# Designing an antibody Fv against a conserved domain protein from Streptococcus parauberis

Target: MKREKIPSQLVESIGWENEIVEIQFLNGYIHRFQDIPKIYFDELMLNITDEKIHDFATNNAGSRVRKERR

Starting Fv, numbered sequentially along each chain: VH: EVQLVESGGGLVQPGGSLRLSCVASGLTISNYAMSWVRQAPGKGLEWVSAITGRTGDTYYSDSVKGRFTISRDSSMNTLYLQMDSLRVEDTAVYFCARGSYESDPETDYITENFDYWGQGTLVTVSS VL: QSVVTQPPSVSAAPGQKVTISCSGGSFDNIILNVSWYQQLPGTAPKLLIYDNSNRPSGIPDRFSGSKSGTSATLDITGLQTGDEADYYCGTLLILKDTVVFGGGTKLTVL

Backbone model:
């Protein structure tokens, strides 16, 4: 999945593909959020803030899928 | 049958040191993230430290960082907690706990999901 | 003070339902997944719920978990005297690489 880098104190990058959002946290954790329509992703990314990211991540069902080393 | 058996607890003076052991059977310890969790008498659970399965990366709570060292010996299938500069507030029953996910080199991380626990070993720090 | 907060105690009669909450989190302490543990007197904790709502094999369906925002709940229905125990939530603080537990909730079955 292609992810866009964003300036954030929480995350490195966020991406969308096939109704899945992937969030890469600054320390390498990758979480996937299922069943996210493109319009909801576009709203997240519009004027994105750390508050919007926190609200998205805590209000949607997601799972820890890996931690990338770096 | 998965079993975790802690040992090495005892009475020690403040400023002293103690090493806890957790011997595992029915599992290969290096395939799992392993944690130490403690419980002071009459108090709640406090996570202390963890080591990842394959990479062996170590993590510590702020309350023990710099004083405690988690390690393991794969040949003995044993997890260790070296406790130095002990304080009265370190008095607790110390549990060994297994993370529920099998580790691999790309997905080796600590977890809050502990599916097996030992019965604990008591550490008393008192002058 | 714990990053996640639980009520110190709850009680109900046999056959009734209780709800135990686990709430907290902040930008520095993002809470995504919550586990629940039962600790019977004098025993090690036992995993009841993982990843907010999943039951391990052997846990009856009268134990259920859910999460909304930064608040998670454990529901216990059909209360039995054997359910008297302390209950803990646990979570990974993802940006800190640390696990934290709630302060615990003592369940009394009256």
């Amino acid at each position: 999945m292609k992810r866009e880098k964003i300036p954030s104190q929480l995350v490195e990058s966020i991406g969308w593909e096939n109704e899945i959002v992937e969030i890469q946290f600054l320390n390498g954790y990758i979480h996937r959020f299922q069943d996210i329509p493109k319009i909801y992703f576009d709203e997240l990314m519009l004027n994105i803030t750390d508050e919007k990211i926190h609200d998205f991540a805590t209000n949607n069902a997601g799972s820890r899928v890996r931690k990338e080393r770096r | 049958e998965v079993q975790l058996v802690e040992s090495g607890g005892g009475l020690v003076q403040p400023g002293g040191s103690l090493r806890l052991s957790c011997v595992a059977s029915g599992l290969t310890i290096s395939n799992y993230a392993m944690s130490w969790v403690r419980q002071a008498p009459g108090k709640g659970l406090e996570w202390v430290s963890a080591i990842t399965g394959r990479t062996g990366d170590t993590y510590y709570s702020d309350s023990v960082k710099g004083r405690f060292t988690i390690s393991r010996d794969s040949s003995m299938n044993t997890l260790y907690l070296q406790m130095d500069s002990l304080r009265v507030e370190d008095t607790a029953v110390y549990f060994c706990a297994r993370g529920s996910y099998e580790s691999d080199p790309e997905t080796d991380y600590i977890t809050e999901n502990f599916d097996y626990w030992g019965q604990g070993t008591l550490v008393t720090v008192s002058s | 003070q714990s990053v996640v907060t639980q009520p110190p105690s709850v009680s109900a009669a046999p056959g009734q339902k209780v709800t135990i909450s686990c709430s907290g989190g902040s930008f520095d302490n993002i809470i995504l997944n919550v586990s629940w543990y039962q600790q019977l007197p004098g025993t090690a904790p036992k995993l009841l719920i993982y990843d907010n709502s999943n039951r391990p094999s052997g846990i009856p369906d009268r134990f259920s978990g859910s999460k909304s925002g930064t608040s998670a709940t454990l529901d216990i229905t059909g209360l039995q005297t054997g359910d008297e125990a302390d209950y803990y939530c646990g979570t990974l603080l993802i940006l800190k690489d640390t696990v934290v537990f709630g302060g615990g909730t003592k369940l009394t079955v009256l």

All structures and outcomes here are computed predictions, not measurements.

## Round 1

Problem: Would adding heavy-chain T107N and light-chain S26N to the starting Fv improve it?

Solution: No, the change is predicted to be lateral. In CDR-H3, T107 grazes target V65, whereas N107 packs against target R66. In CDR-L1, position 26 loses its backbone hydrogen bond to target H54, perhaps offsetting that gain. The starting Fv remains the working design, which changes only when a variant improves on it.

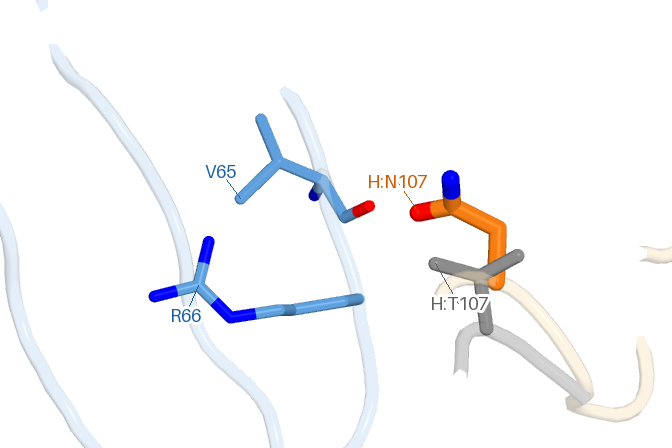
Heavy-chain T107N near target V65 and R66, with the old side chain gray, the new orange and target residues blue. Throughout, dashed lines are the polar contacts of just the one model drawn; some don't hold up in repeat predictions, and the text doesn't count them.

## Round 2

Problem: Imagine the working design with heavy-chain Y109L and light-chain F27R. How would affinity compare?

Solution: Predicted affinity is much lower. In CDR-H3, L109 keeps tyrosine's contacts with target R64 and R66 and adds Y29 and K67. In CDR-L1, however, F27 lies against the target's helical D50, E51 and H54, while R27 only brushes H54. Other light-chain packing also disappears. Arginine may cover this helix poorly despite the nearby acids, though neither substitution is isolated.

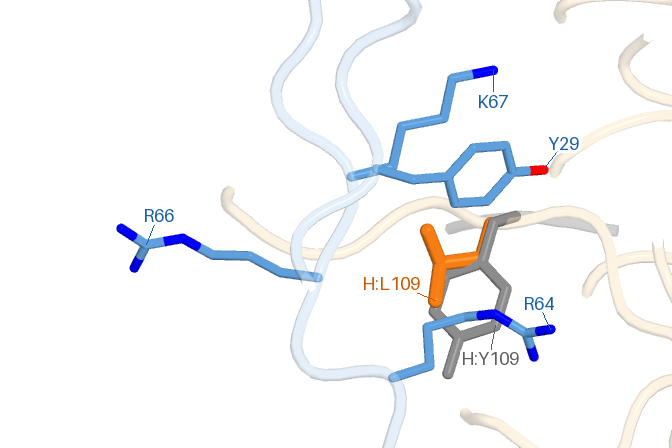
Heavy-chain Y109L with target Y29, R64, R66 and K67.

## Round 3

Problem: Say we engineer in heavy-chain T107N and light-chain L92Y. Gain, loss or no real change?

Solution: A large predicted loss. In CDR-L3, L92 packs against target Y29 and R64. Tyrosine keeps Y29 and hydrogen-bonds to target N27 but leaves R64, possibly a poor trade. Heavy-chain N107 only skims target R66.

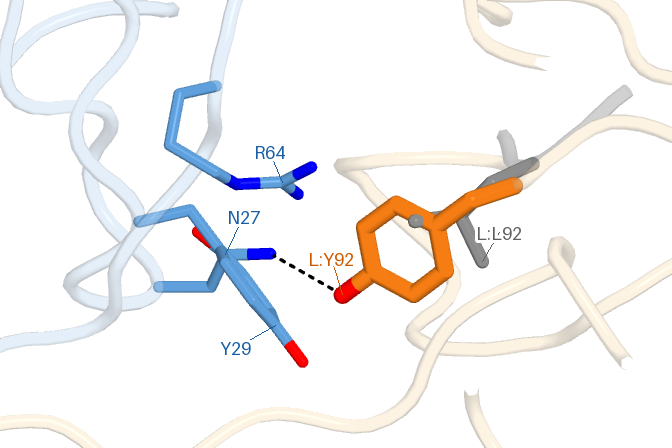
Light-chain L92Y with target N27, Y29 and R64.

## Round 4

Problem: Would light-chain S26N and L32H improve the working design?

Solution: No, a setback is predicted. N26 retains the backbone bond to target H54. In CDR-L1, L32 spans target F25, H31, A57 and T58; histidine keeps only H31 and shifts toward target F33, G62 and S63. Light-chain L92 and I94 also lose target Y29. A polar ring may fit this site less well than leucine.

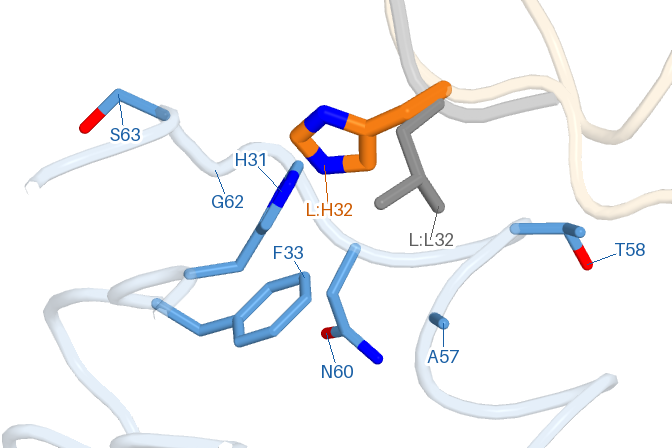
Light-chain L32H with target H31, F33, A57, T58, G62 and S63.

## Round 5

Problem: How would affinity compare with heavy-chain T107N and light-chain L92F?

Solution: Predicted affinity is higher, and both substitutions enter the working design. F92 preserves packing against target Y29 and R64, heavy-chain I110 gains a backbone hydrogen bond to R64, and heavy-chain N107 stays peripheral. This variant differs from round 3 by one hydroxyl, so the site apparently prefers a nonpolar ring.

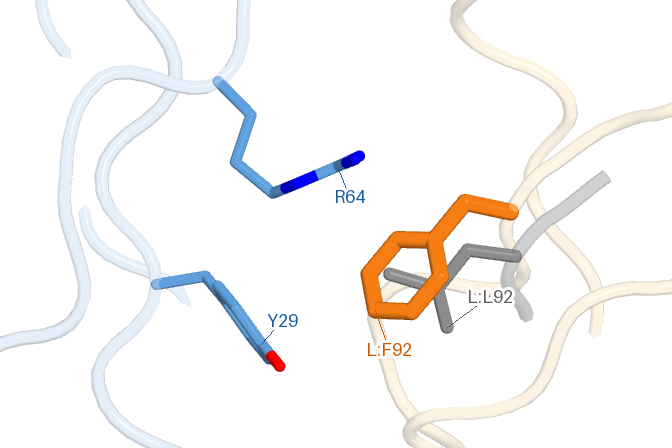
Light-chain L92F with target Y29 and R64.

## Round 6

Problem: Say we introduce light-chain N33D and I94L. Gain, loss or no real change?

Solution: A large loss is predicted. In CDR-L1, N33 hydrogen-bonds to the backbone of target G62, and D33 does not, plausibly because aspartate lacks the amide donor. In CDR-L3, L94 keeps isoleucine's contacts and adds target H31, but neighboring L95 loses target F25. Either substitution could contribute.

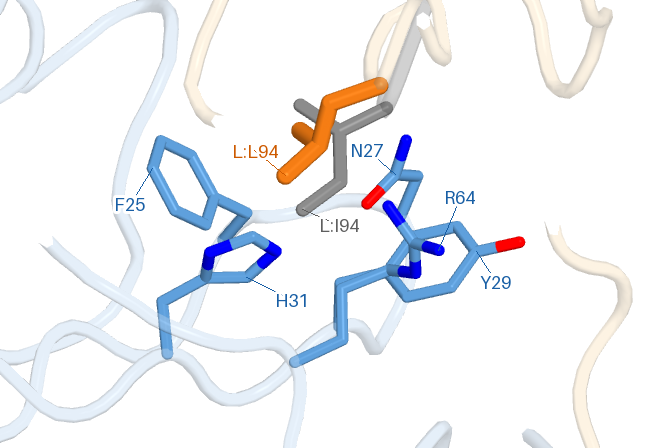
Light-chain I94L with target F25, N27, Y29, H31 and R64.

## Round 7

Problem: Would light-chain D28N and F92M make a better binder?

Solution: No, a major setback is predicted. Position 28, in CDR-L1, has no stable target contact either way. M92 keeps target Y29 but loses R64, and hydrogen bonds from heavy-chain Y109 and I110 and light-chain N33 disappear. Flexible methionine may brace this region less well than a ring.

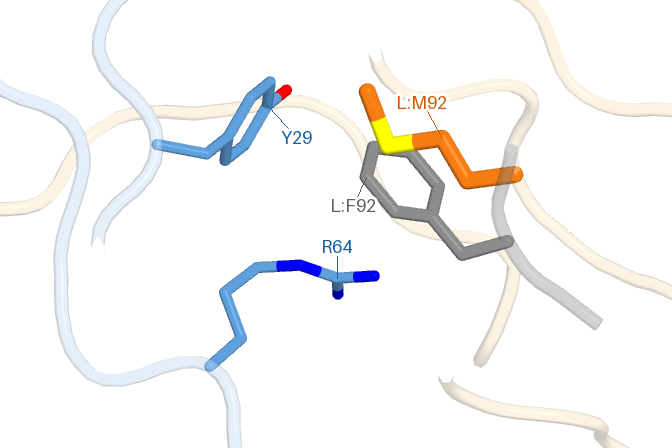
Light-chain F92M with target Y29 and R64.

## Round 8

Problem: Imagine a version carrying heavy-chain Y59I and Y109E. How would affinity compare?

Solution: Predicted affinity is far lower. Position 59, in CDR-H2, loses faint contact with target Y29 and K67. E109 replaces tyrosine's packing on target R64 with a salt bridge, while heavy-chain E112 loses its own bridge to R64. Heavy-chain I110 and light-chain F92 also lose their hold there. The new acid may be displacing established partners.

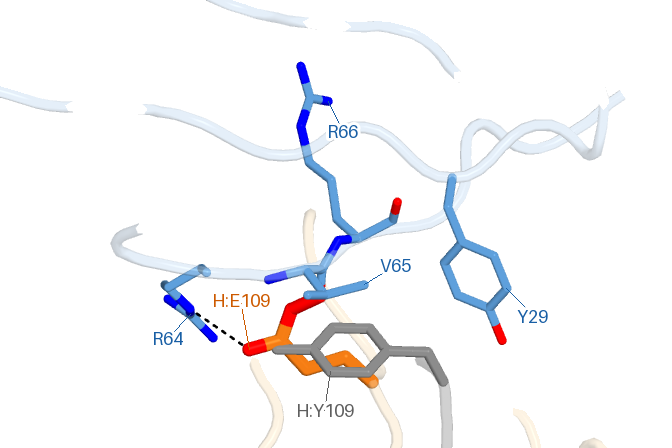
Heavy-chain Y109E with target Y29, R64, V65 and R66.

## Round 9

Problem: Say we engineer in light-chain F27I and D28T. Gain, loss or no real change?

Solution: A predicted gain, and both join the working design. I27 keeps target E51 and H54 and trades D50 for L10, a natural hydrophobic partner. T28 just reaches target L10, and light-chain I94 gains packing against target R64. The pair shares the credit.

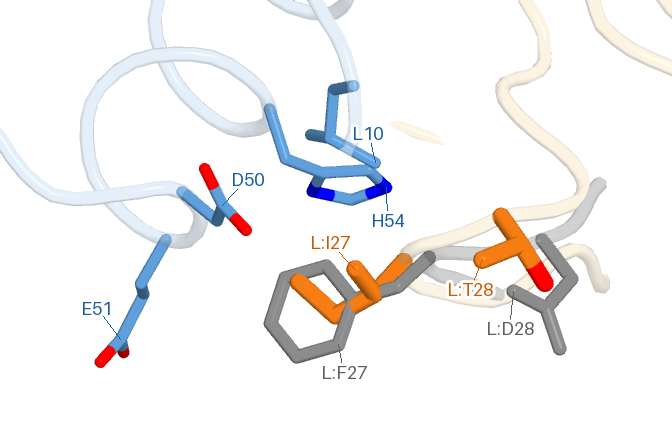
Light-chain F27I and D28T with target L10, D50, E51 and H54.

## Round 10

Problem: Would heavy-chain N107D and light-chain I27F improve the working design?

Solution: No, they are a predicted setback. Position 107 remains marginal. Restoring F27 loses target L10, while light-chain I30 loses target F25 and light-chain I94 loses target R64. This supports isoleucine as the better fit, without clearing the aspartate.

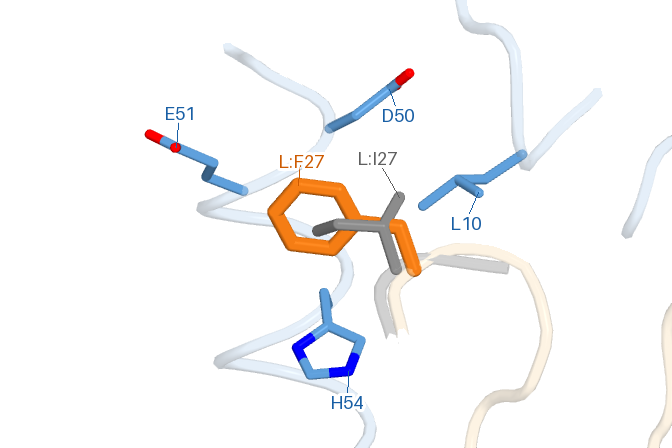
Light-chain I27F with target L10, D50, E51 and H54.

## Round 11

Problem: How would affinity compare with heavy-chain Y109K and light-chain L32Q?

Solution: It is predicted to be much lower. K109 keeps target R64 but loses V65, and brings positive charge to a basic strand. Q32 exchanges packing on target H31 and A57 for hydrogen bonds, while light-chain framework residues G69 and T70 lose target N59 and T58. Charge repulsion and lost hydrophobic packing are both plausible causes.

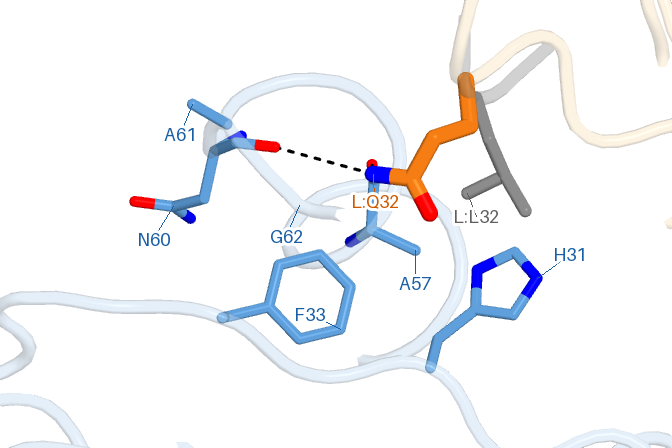
Light-chain L32Q with target H31, F33, A57 and G62.

## Round 12

Problem: Say we make heavy-chain E106K. Gain, loss or no real change?

Solution: No real change is predicted. In CDR-H3, E106 grazes target V65 and R66, and K106 makes no lasting contact. Heavy-chain Y101 and S103 take over hydrogen bonding to the target R64 backbone from Y109. Charge at this peripheral position seems to matter little.

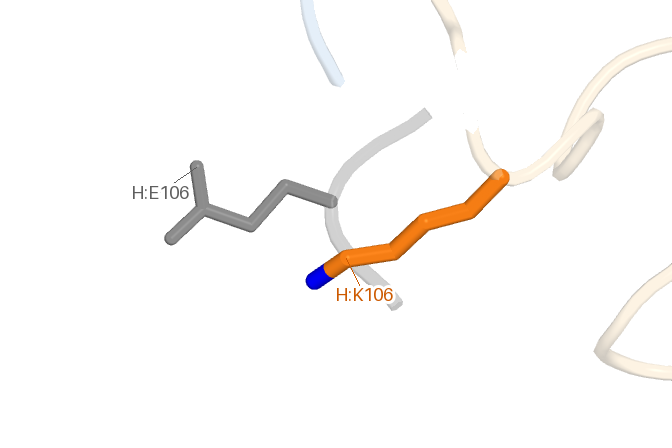
Heavy-chain E106K, with the old binder overlaid on the new pose and no target residue close enough to draw.

## Round 13

Problem: Would heavy-chain Y59M and light-chain L95F be an improvement?

Solution: No, the prediction is a large setback. M59 loses tyrosine's faint target contacts. In CDR-L3, F95 packs against target L10 and F25 as leucine does, but light-chain I30 loses F25 and light-chain I94 loses target R64. The ring may crowd its neighbors, though position 59 could also matter.

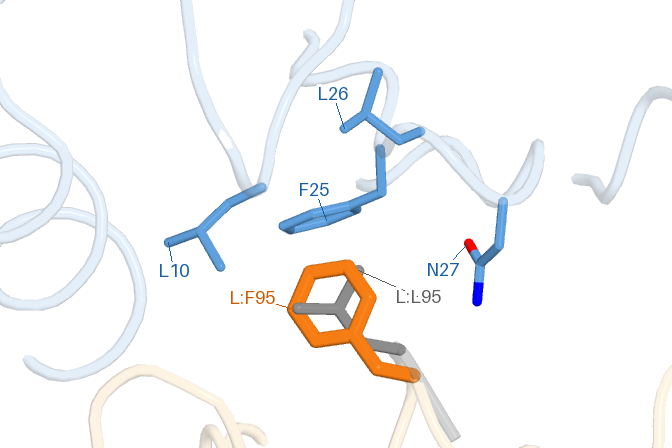
Light-chain L95F with target L10, F25, L26 and N27.

## Round 14

Problem: Imagine a version differing only by light-chain D97G. How would affinity compare?

Solution: Predicted affinity is far lower. In CDR-L3, D97 packs against and hydrogen-bonds to target Y29 and forms a salt bridge with target K67. Glycine loses all of this, and a new backbone bond from light-chain L95 to target N27 evidently cannot compensate. Here the cost belongs to one substitution.

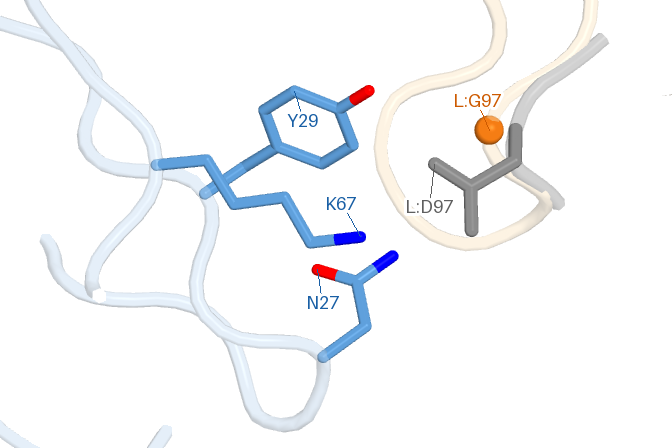
Light-chain D97G with target N27, Y29 and K67.

## Round 15

Problem: Say we make heavy-chain E106W. Gain, loss or no real change?

Solution: Predicted binding is essentially unchanged. Like glutamate, tryptophan only skims target V65 and R66, so its bulk probably finds little to pack against.

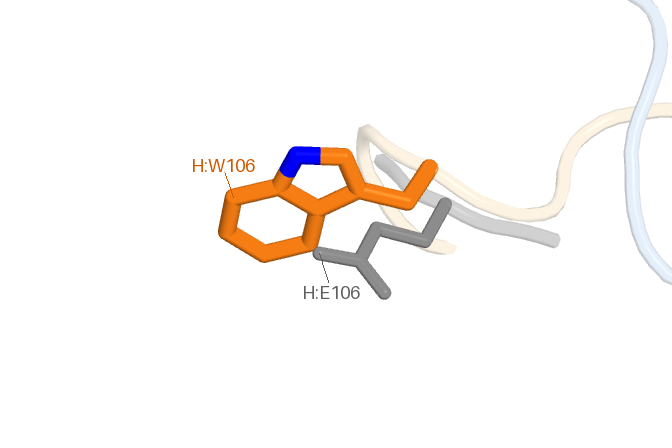
Heavy-chain E106W, with no target residue close enough to draw.

## Round 16

Problem: Would heavy-chain I110L and light-chain F92W improve the working design?

Solution: No, a severe setback is predicted. In CDR-H3, L110 loses the backbone bond to target R64. W92 still packs against target Y29 and R64, but light-chain I94 loses R64 and light-chain D97 loses its bridge to target K67. An oversized ring, altered branching at 110, or both may be responsible.

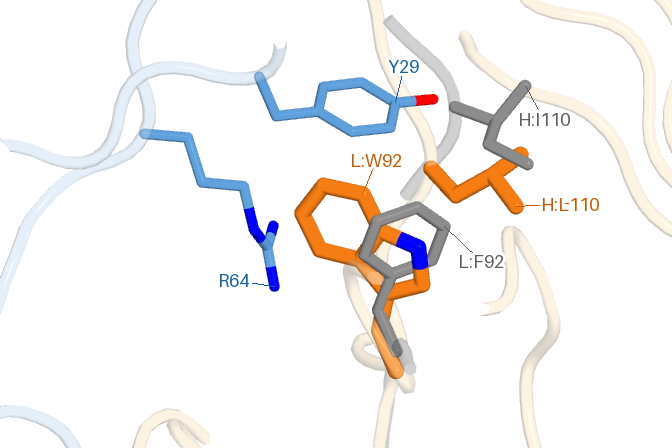
Light-chain F92W and heavy-chain I110L with target Y29 and R64.

## Round 17

Problem: How would affinity compare with heavy-chain Y109L alone?

Solution: Predicted affinity is higher, and the substitution is kept. Leucine gives up tyrosine's hydrogen bond to the target R64 backbone but extends packing from R64 and V65 to Y29, R66 and K67. It probably nestles against the nonpolar stems of those basic side chains. This points to light-chain F27R as the liability in round 2, although the background differs.

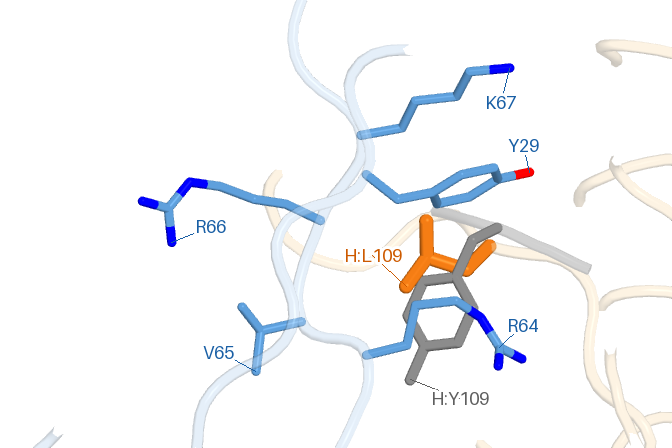
Heavy-chain Y109L with target Y29, R64, V65, R66 and K67.

## The resulting design

The best design carries heavy-chain T107N and Y109L and light-chain F27I, D28T and L92F. It is predicted to be far better than the start, with a confidently modelled interface.

Sequence: VH: EVQLVESGGGLVQPGGSLRLSCVASGLTISNYAMSWVRQAPGKGLEWVSAITGRTGDTYYSDSVKGRFTISRDSSMNTLYLQMDSLRVEDTAVYFCARGSYESDPENDLITENFDYWGQGTLVTVSS VL: QSVVTQPPSVSAAPGQKVTISCSGGSITNIILNVSWYQQLPGTAPKLLIYDNSNRPSGIPDRFSGSKSGTSATLDITGLQTGDEADYYCGTFLILKDTVVFGGGTKLTVL

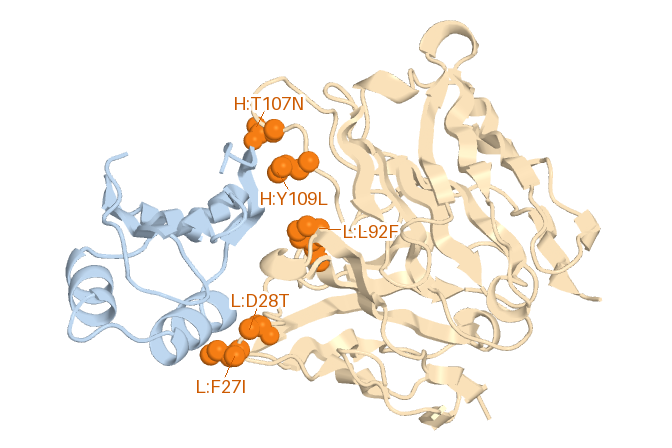
The final complex, with the target pale blue, the binder pale orange and side chains changed from the start as orange spheres.

## What this target wants

Around target Y29 and the R64–K67 strand, the predictions favor nonpolar packing from heavy-chain L109 and light-chain F92. They also favor keeping the nearby polar anchors: light-chain D97 to target Y29 and K67, and heavy-chain I110's backbone and E112's acid to target R64.

Across target L10, F25, H31 and the helical face around H54, they favor aliphatic side chains at light-chain 27, 30, 32, 94 and 95, with light-chain N33 donating a hydrogen bond to target G62. Heavy-chain 106 tolerates very different residues.

They argue most directly against stripping the side chain from light-chain D97 or using tyrosine at light-chain 92. Paired substitutions also suggest avoiding charge at heavy-chain 109 and light-chain 27 or 33, polar residues at light-chain 32, methionine or tryptophan at light-chain 92, and extra bulk at light-chain 95.